The target is a vertebrate glutaredoxin-like protein, with this sequence: TTFSPSDLKNFLIYTLTLFLSNFNICFNKPCPLCDEAKEVLEPYKKRFILQEVDITLPENSGWYDKYKYDIPVFHFNGKFLMKHRVDIQKFEDRLRKLELQSEGSQ
The starting antibody, heavy then light, with residues numbered sequentially along each chain: VH: QVQLQESGPGLVKPSETLSLTCTVSGGSISGNYWSWIRQPPGKGLEWIGYINSSGISNYNPSLKSRVTISVDTAKNQFSLNLNSVTAADTAVYYCARLNSVTISEDYEYNIMDVWGQGTPVTVSS VL: DIVMTQSPLSLPVTPGEPASMSCRSSQSLLDDYGYNLLDWYLQKPGQSPQLLIYLASKRFSGVSDRFSGSGSGTNFTLKISRVEAEDVGVYYCMQTDLQPYTFGPGTKVDIK

The two are predicted to dock like this:
């Protein structure tokens, strides 16, 4: 789902899921870096599924403890990718790697 | 000191569903990924998949059509369901923590640093 | 899937002497940060696997400095500087570059 308006204590980790994969983003609202990340990733939105993880929710308390000072944090299929600002080259490289593996699997 | 313990039936009939639970003690289930691994008798290890408390999961494609991993944060447990089992699914099943550790300011890495004792499962008619 | 191979599959060792084993992957495990995504595990008889080495060369907490890992790309080595009786078991390498994570077939270390 898209990032919704919420109080200042909401933190999110996005999971970006390809047709084969998930990718996590974590952010605090209001979050200029999180907004920047969504803008930069917009051209790729048909090639992955964005899953958001709000680190302030009770079920995510361990993620809050880990990432409260580091958001946004990006995981790609459960594996750390980057944090703070999107490195589009790293994102593209990982996305292409997964897409290539998927083509070989079909 | 986190500890993991697998539980579930040791014998499952062919075509039925294998259901296992891993109980996490000494730590919270949130903030990590949690993995299932299996080892057929006398053979090597096979990764099944993982999940975290947000429900983000991935599965080994060889098992994807039959496997579901789920988490119950209230009970501090995660579970494995494997449908339509055959003799090929006979194995010792392990749960493990996929702990994301800091390597540098800008890099983290997931390690399977804590494993359960393993629970043997036999699929037999 | 990334195929992992290990050699030798069986490694008889003498206590007090060094031992070495290798692991190869079907494609490079070097990631975009320059780390080799290769871990080593030891499974002692009757026990669950335990982590020894991660990122090809980093020793896990509590692991003896007799163990060292090296290598890059597709070729990796685990060394034991002085074998002890408790080192008996099967050593597995595992790649974490692409899911599914895959293990090698193991190197079985026995005292001879």
């Amino acid at each position: 789902t898209t990032f919704s308006p919420s109080d200042l204590k909401n933190f999110l980790i996005y999971t970006l899921t390809l047709f084969l994969s998930n990718f996590n983003i974590c952010f605090n609202k209001p979050c200029p870096l999180c907004d920047e990340a969504k803008e930069v990733l917009e051209p790729y939105k048909k090639r992955f599924i964005l899953q958001e993880v709000d680190i302030t929710l009770p079920e995510n308390s361990g993620w809050y403890d880990k990432y409260k000072y580091d958001i946004p944090v990006f995981h790609f299929n459960g594996k750390f990718l980057m944090k703070h600002r999107v490195d589009i080259q790293k994102f593209e490289d990982r996305l292409r790697k997964l897409e290539l593996q998927s083509e070989g699997s079909q | 000191q986190v500890q993991l313990q697998e539980s579930g039936p040791g014998l499952v009939k062919p075509s039925e569903t294998l259901s296992l639970t891993c109980t996490v003690s000494g730590g919270s289930i949130s903030g990590n990924y949690w993995s299932w691994i299996r080892q057929p008798p006398g053979k090597g290890l096979e990764w099944i998949g993982y999940i975290n408390s947000s429900g983000i999961s991935n599965y080994n494609p060889s098992l994807k059509s039959r496997v579901t991993i789920s988490v119950d944060t209230a009970k501090n447990q995660f579970s494995l369901n494997l449908n339509s089992v055959t003799a090929a699914d006979t194995a010792v099943y392990y749960c493990a923590r996929l702990n994301s550790v800091t390597i540098s300011e800008d890099y983290e890495y997931n390690i399977m640093d804590v494993w359960g004792q393993g629970t043997p499962v036999t699929v037999s008619s | 899937d990334i195929v992992m191979t290990q050699s030798p599959l069986s490694l008889p060792v003498t206590p007090g002497e060094p031992a070495s084993m290798s692991c190869r992957s079907s494609q490079s495990l070097l990631d975009d940060y320059g780390y080799n995504l290769l871990d080593w595990y030891l499974q002692k008889p009757g026990q669950s696997p335990q982590l020894l080495i991660y990122l090809a060369s980093k020793r896990f907490s509590g692991v003896s400095d007799r163990f060292s890992g090296s290598g890059s790309g597709t070729n990796f080595t685990l060394k034991i500087s002085r074998v002890e009786a408790e080192d008996v078991g099967v050593y597995y390498c595992m790649q974490t570059d692409l899911q599914p994570y895959t293990f090698g077939p193991g190197t079985k270390v026995d005292i001879k």
Every structure and every binding outcome described here was computed; none was measured in a laboratory.

In silico, Y to Q at position 33 of the heavy chain should lower affinity for the target. The starting antibody is the first reference, and there heavy Y33, in the first heavy-chain loop (CDR-H1), packs on the target's W63, H75 and G78 and hydrogen-bonds to H75. The replacement, Q33, keeps only G78, packing on it and hydrogen-bonding to its backbone. Two neighboring contacts also go: the backbone hydrogen bond from heavy G31 to target K66, and the one from heavy Y50 to the backbone of G78. A likely reason is that glutamine has no aromatic ring to lay against W63 and H75. The reference keeps Y33.

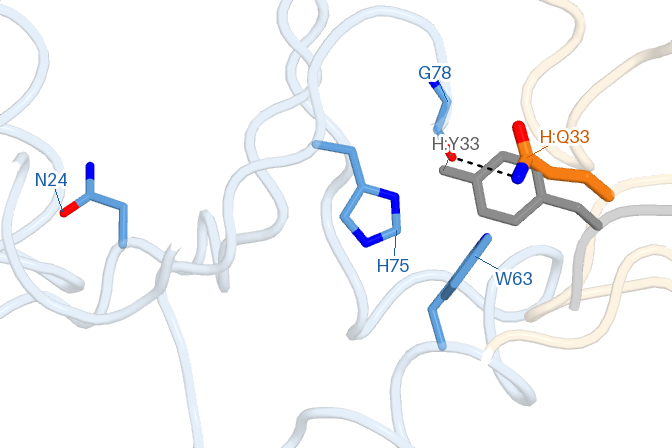
Heavy Y to Q at position 33, with the old side chain in gray, the new one in orange and target residues N24, W63, H75 and G78 in blue. In every panel, a dashed line is a polar contact in that particular model; the text counts only contacts that most of the models share.

Predicted affinity for the target after S to R at position 57 of the heavy chain: unchanged. This residue lies in the second heavy-chain loop, CDR-H2. Serine has no steady contact with the target there, and neither does arginine, for all its length and positive charge. The one recorded difference is next door, where heavy I56 stops packing on target T15. The simplest inference is that a side chain that finds no partner has little to add. The reference still has S57.

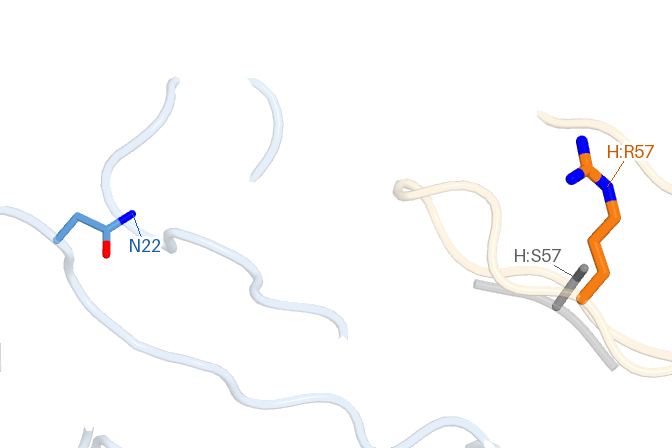
Heavy S to R at position 57, shown with target residue N22.

For the variant with G to L at position 31 of the heavy chain, computed affinity relative to the reference rises by a large margin. Glycine has no side chain, so heavy G31 in CDR-H1 offers the target only a backbone hydrogen bond to K66. L31 gives up that bond and packs on G62, W63 and K66, which lie along a target helix. Its neighbor, heavy S30, now also packs on S61 and forms backbone-to-backbone hydrogen bonds with G62 and W63, while heavy I56 loses its packing on T15. The gain probably comes at least partly from a greasy side chain covering target surface, including the aromatic W63, that glycine left bare. L31 is carried forward in the new reference.

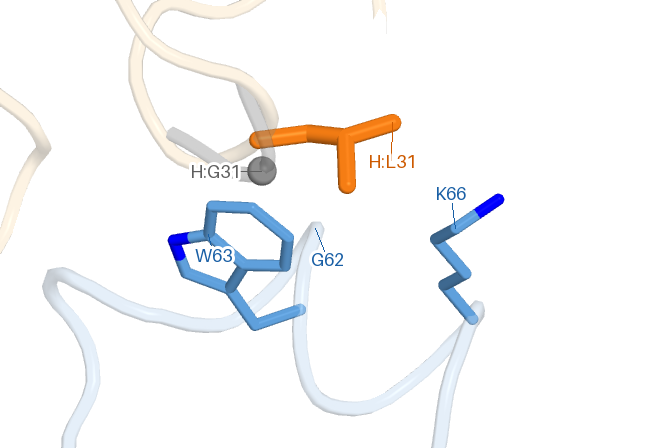
Heavy G to L at position 31, beside target residues G62, W63 and K66.

For D to S at position 97 of the light chain, the model expects binding to fall steeply. Light D97 sits in the third light-chain loop, CDR-L3. In the reference its negative charge forms salt bridges, pairings of opposite charges, with target K79 and K97, and its backbone hydrogen-bonds to K79. For S97 the model settles on no dependable placement, so its contacts cannot be compared one by one. Still, serine is uncharged and cannot pair with either lysine, which plausibly accounts for much of the drop. D97 stays in the reference.

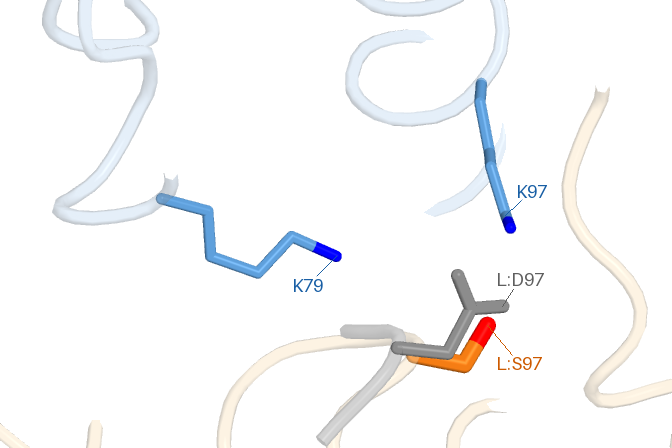
Light D to S at position 97, with the variant laid onto the earlier design's pose near target residues K79 and K97.

The binder bearing S to Q at position 54 of the heavy chain is predicted to stick to the target far worse than the reference. Heavy S54, in CDR-H2, packs on target V53 and hydrogen-bonds to N60. Glutamine could in principle also hydrogen-bond, but the model cannot place this variant reliably, so there are no trustworthy new contacts to read. One possibility is that the spot has little room for a side chain larger than serine. The reference keeps S54.

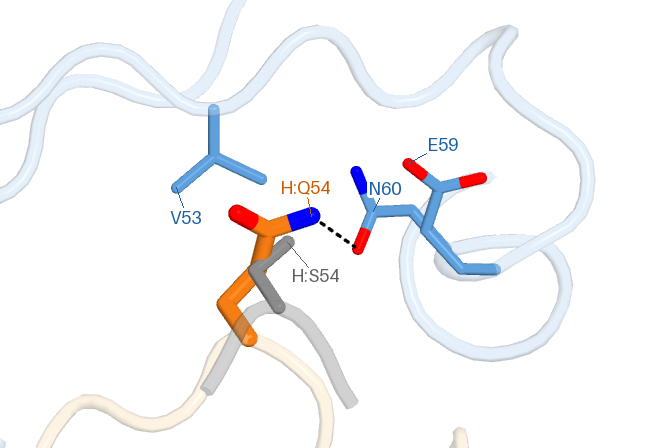
Heavy S to Q at position 54, with target residues V53, E59 and N60.

With Y to D at position 33 of the light chain, the binding call is a predicted improvement on the reference. Light Y33, in the first light-chain loop (CDR-L1), packs on target K90 and hydrogen-bonds to the backbone of L81. D33 trades both for a salt bridge with K90. Around it, light L37 begins to pack on K79, while backbone hydrogen bonds from light D32 to K90 and from light T96 to K79 disappear. The likely benefit is a negative charge set against a positive one. The reference now carries heavy L31 and light D33.

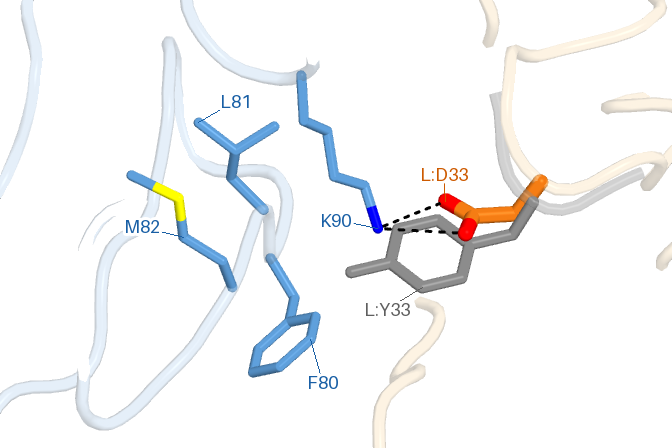
Light Y to D at position 33, near target residues F80, L81, M82 and K90.

In silico, S to T at position 100 of the heavy chain should not alter affinity for the target. Heavy S100 belongs to the third heavy-chain loop, CDR-H3, and touches the target through a backbone hydrogen bond to K66. T100 keeps that bond, and its slightly larger side chain also packs on K66. Because the main contact comes from the backbone, a modest change of side chain may matter little. The reference keeps S100.

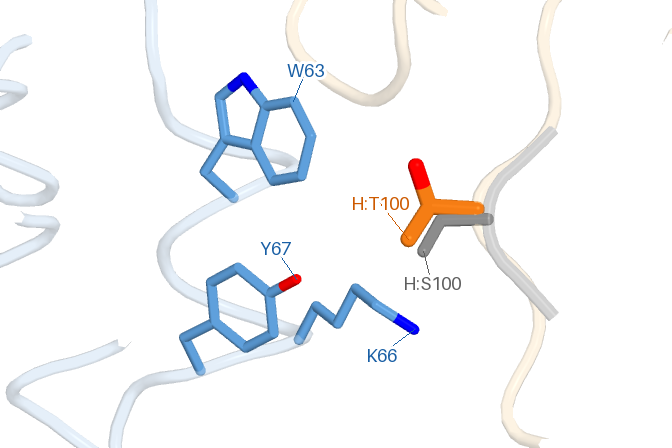
Heavy S to T at position 100, with target residues W63, K66 and Y67.

Predicted affinity for the target after D to M at position 97 of the light chain: strongly reduced. The reference residue is the same aspartate that pairs with target K79 and K97. Methionine is longer than serine and greasy, yet again the model finds no dependable placement. Serine and methionine differ in size and polarity but share the lack of a negative charge, which makes the lost charge a reasonable suspect. D97 remains.

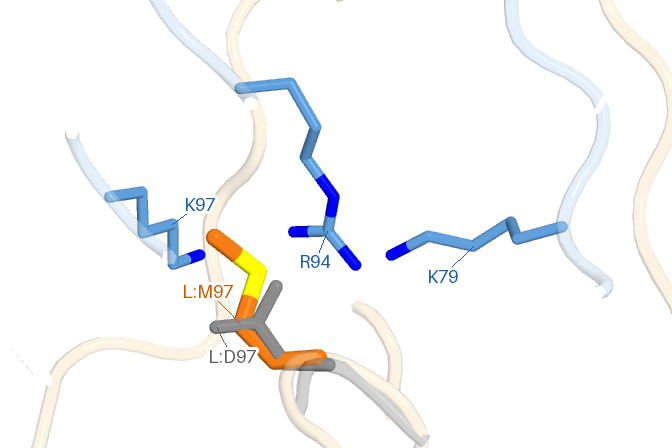
Light D to M at position 97, with the variant laid onto the earlier design's pose near target residues K79, R94 and K97.

For the variant with L to Y at position 37 of the light chain, computed affinity relative to the reference falls. This CDR-L1 residue packs on target K79 both before and after, so the direct contact survives. The surroundings rearrange: salt bridges from light D33 to K90 and from light D97 to K79 are lost, as is the backbone hydrogen bond from heavy S100 to K66. In exchange, heavy D106 pairs with K83, light D31 pairs with K97, and the backbone of light T96 hydrogen-bonds to K79. With two salt bridges gone and two gained, the contacts do not clearly explain the result. The reference keeps L37.

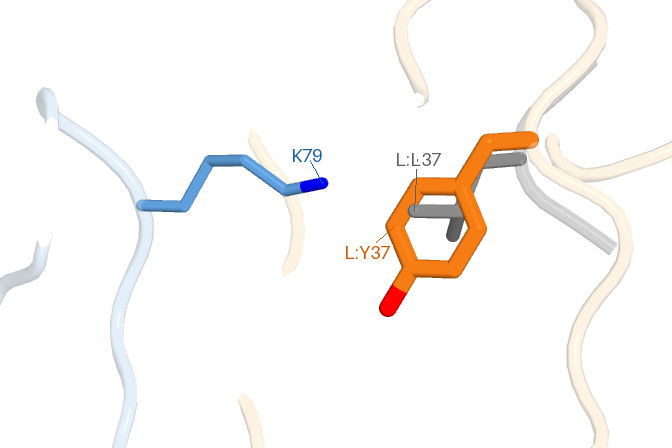
Light L to Y at position 37, beside target residue K79.

For S to N at position 54 of the heavy chain, the model expects binding to fall by a large margin. Here the variant can be placed, and N54 makes the same contacts as S54: it packs on target V53 and hydrogen-bonds to N60. What changes is heavy S30, which loses its packing on S61 and its backbone-to-backbone hydrogen bonds with G62 and W63. Asparagine, like glutamine, is larger than serine, so crowding is a possible common cause, though the contacts do not prove it. S54 stays in the reference.

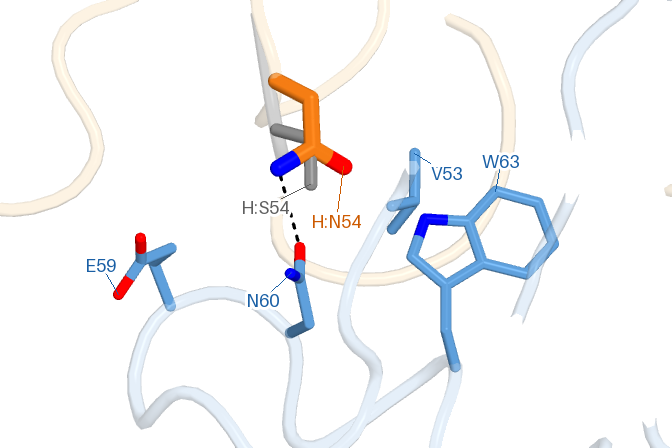
Heavy S to N at position 54, with target residues V53, E59, N60 and W63.

The binder bearing D to W at position 97 of the light chain is predicted to stick to the target far worse than the reference. W97 packs on target K97, but the aspartate's salt bridges with K79 and K97 and its backbone hydrogen bond to K79 are gone. Nearby residues partly step in: light D31 pairs with K79, light D32 pairs with K97, and heavy Y107 hydrogen-bonds to K79. The backbone hydrogen bond from heavy S100 to K66 is lost. Tryptophan's large surface apparently does not make up for the missing charge, in keeping with the serine and methionine variants. D97 is retained.

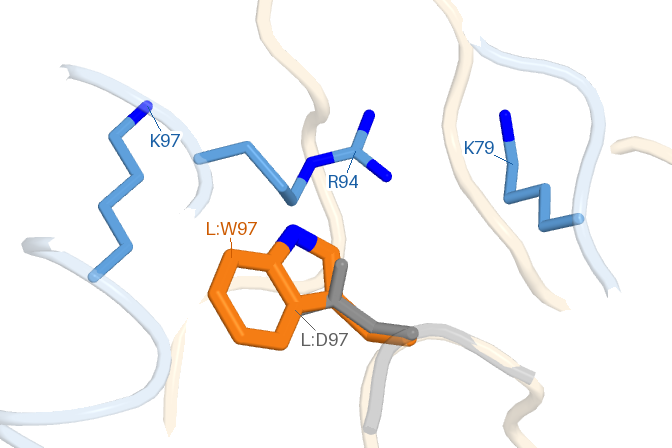
Light D to W at position 97, near target residues K79, R94 and K97.

With I to E at position 56 of the heavy chain, the binding call is a predicted weakening relative to the reference. In the current reference, this CDR-H2 isoleucine packs on target T17 and Q51, both on strands. E56 still packs on T17 and adds a hydrogen bond to it, but no longer covers Q51. Elsewhere, heavy S54 loses its hydrogen bond to N60 and light L37 its packing on K79, while the backbone of light T96 gains a hydrogen bond to K79. One plausible reason is that glutamate's charge prefers water and finds no positive partner here. The reference keeps I56.

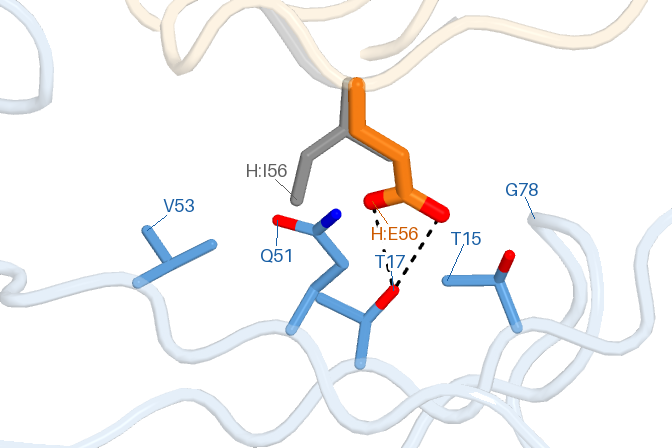
Heavy I to E at position 56, with target residues T15, T17, Q51, V53 and G78.

In silico, N to E at position 52 of the heavy chain should raise affinity for the target. Heavy N52, in CDR-H2, makes only slight contact with V53 and W63. E52 reaches W63 firmly, packing on it and hydrogen-bonding to it. Target K79 also changes partners: light D97 loses its salt bridge and backbone hydrogen bond to it, while light D31 gains a salt bridge and heavy Y107 a hydrogen bond. Heavy S54 now bonds to N60 through its backbone instead of its side chain. The longer side chain's firmer hold on W63 is a likely contributor. The reference now carries heavy L31, heavy E52 and light D33.

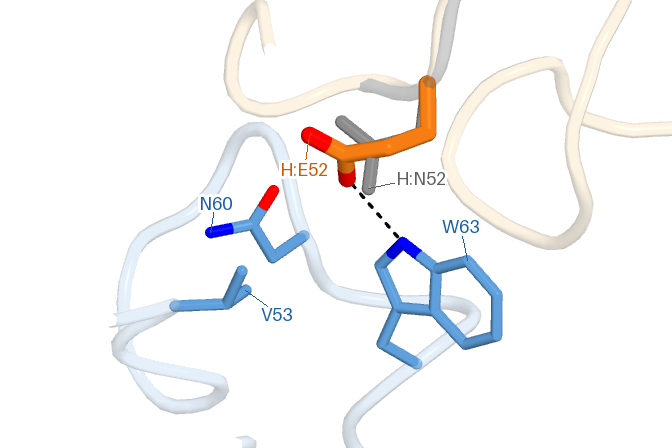
Heavy N to E at position 52, beside target residues V53, N60 and W63.

Predicted affinity for the target after L to Q at position 37 of the light chain: unchanged. L37 packs on K79, whereas Q37 hydrogen-bonds to it. The backbone of light T96 also gains a hydrogen bond to K79, but heavy Y107 and light D31 let go of that lysine, and light D97 loses a backbone hydrogen bond to R94. A polar contact replacing a greasy one may leave the overall balance much as it was. The reference keeps L37.

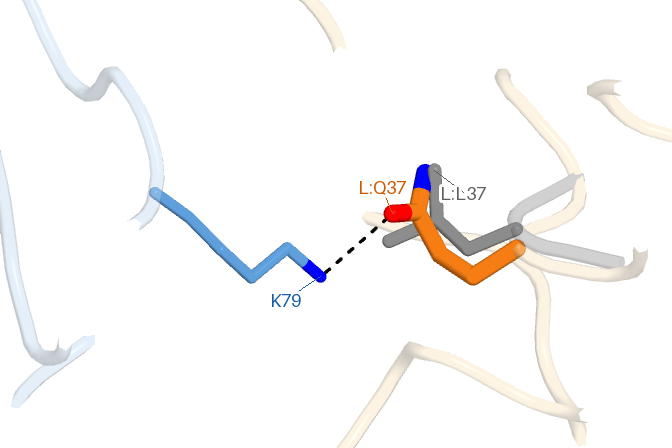
Light L to Q at position 37, with target residue K79.

The best design therefore combines heavy G31L, heavy N52E and light Y33D, and is predicted to bind far better than the starting antibody. Its sequence is: VH: QVQLQESGPGLVKPSETLSLTCTVSGGSISLNYWSWIRQPPGKGLEWIGYIESSGISNYNPSLKSRVTISVDTAKNQFSLNLNSVTAADTAVYYCARLNSVTISEDYEYNIMDVWGQGTPVTVSS VL: DIVMTQSPLSLPVTPGEPASMSCRSSQSLLDDDGYNLLDWYLQKPGQSPQLLIYLASKRFSGVSDRFSGSGSGTNFTLKISRVEAEDVGVYYCMQTDLQPYTFGPGTKVDIK

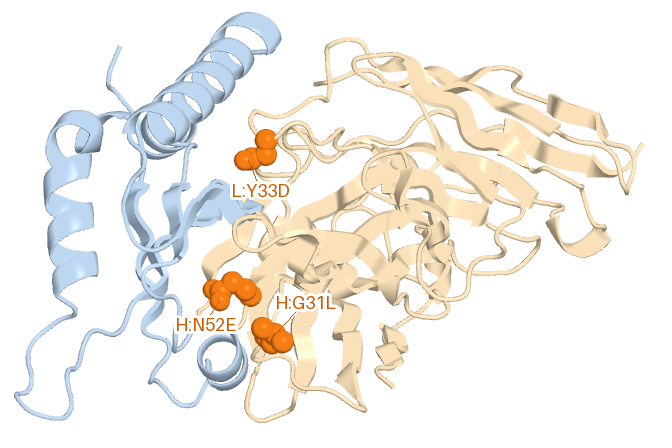
The whole final complex, with the target in pale blue, the binder in pale orange and the side chains that differ from the start as orange spheres.

The predictions favor a binder that treats this target as two kinds of surface. Facing the heavy chain is a patch around W63, where they favor leucine at heavy 31, an aromatic tyrosine rather than glutamine at heavy 33, and glutamate at heavy 52. Nearby, heavy 54 is best left as serine, since both larger amides tested there are predicted to cost a great deal, and heavy 56 favors greasy isoleucine over charged glutamate. Facing the light chain is a positively charged patch of K79, K90, R94 and K97. It calls for acids: aspartate at light 33 to pair with K90, and above all aspartate at light 97, where a small polar, a greasy and a bulky aromatic replacement all fare far worse. Light 37 accepts leucine or glutamine but not tyrosine, for reasons the contacts leave open. Heavy 57 and heavy 100 tolerate the single change tried at each. What to avoid, then, is removing the acid at light 97, enlarging heavy 54, or giving up the aromatic ring at heavy 33.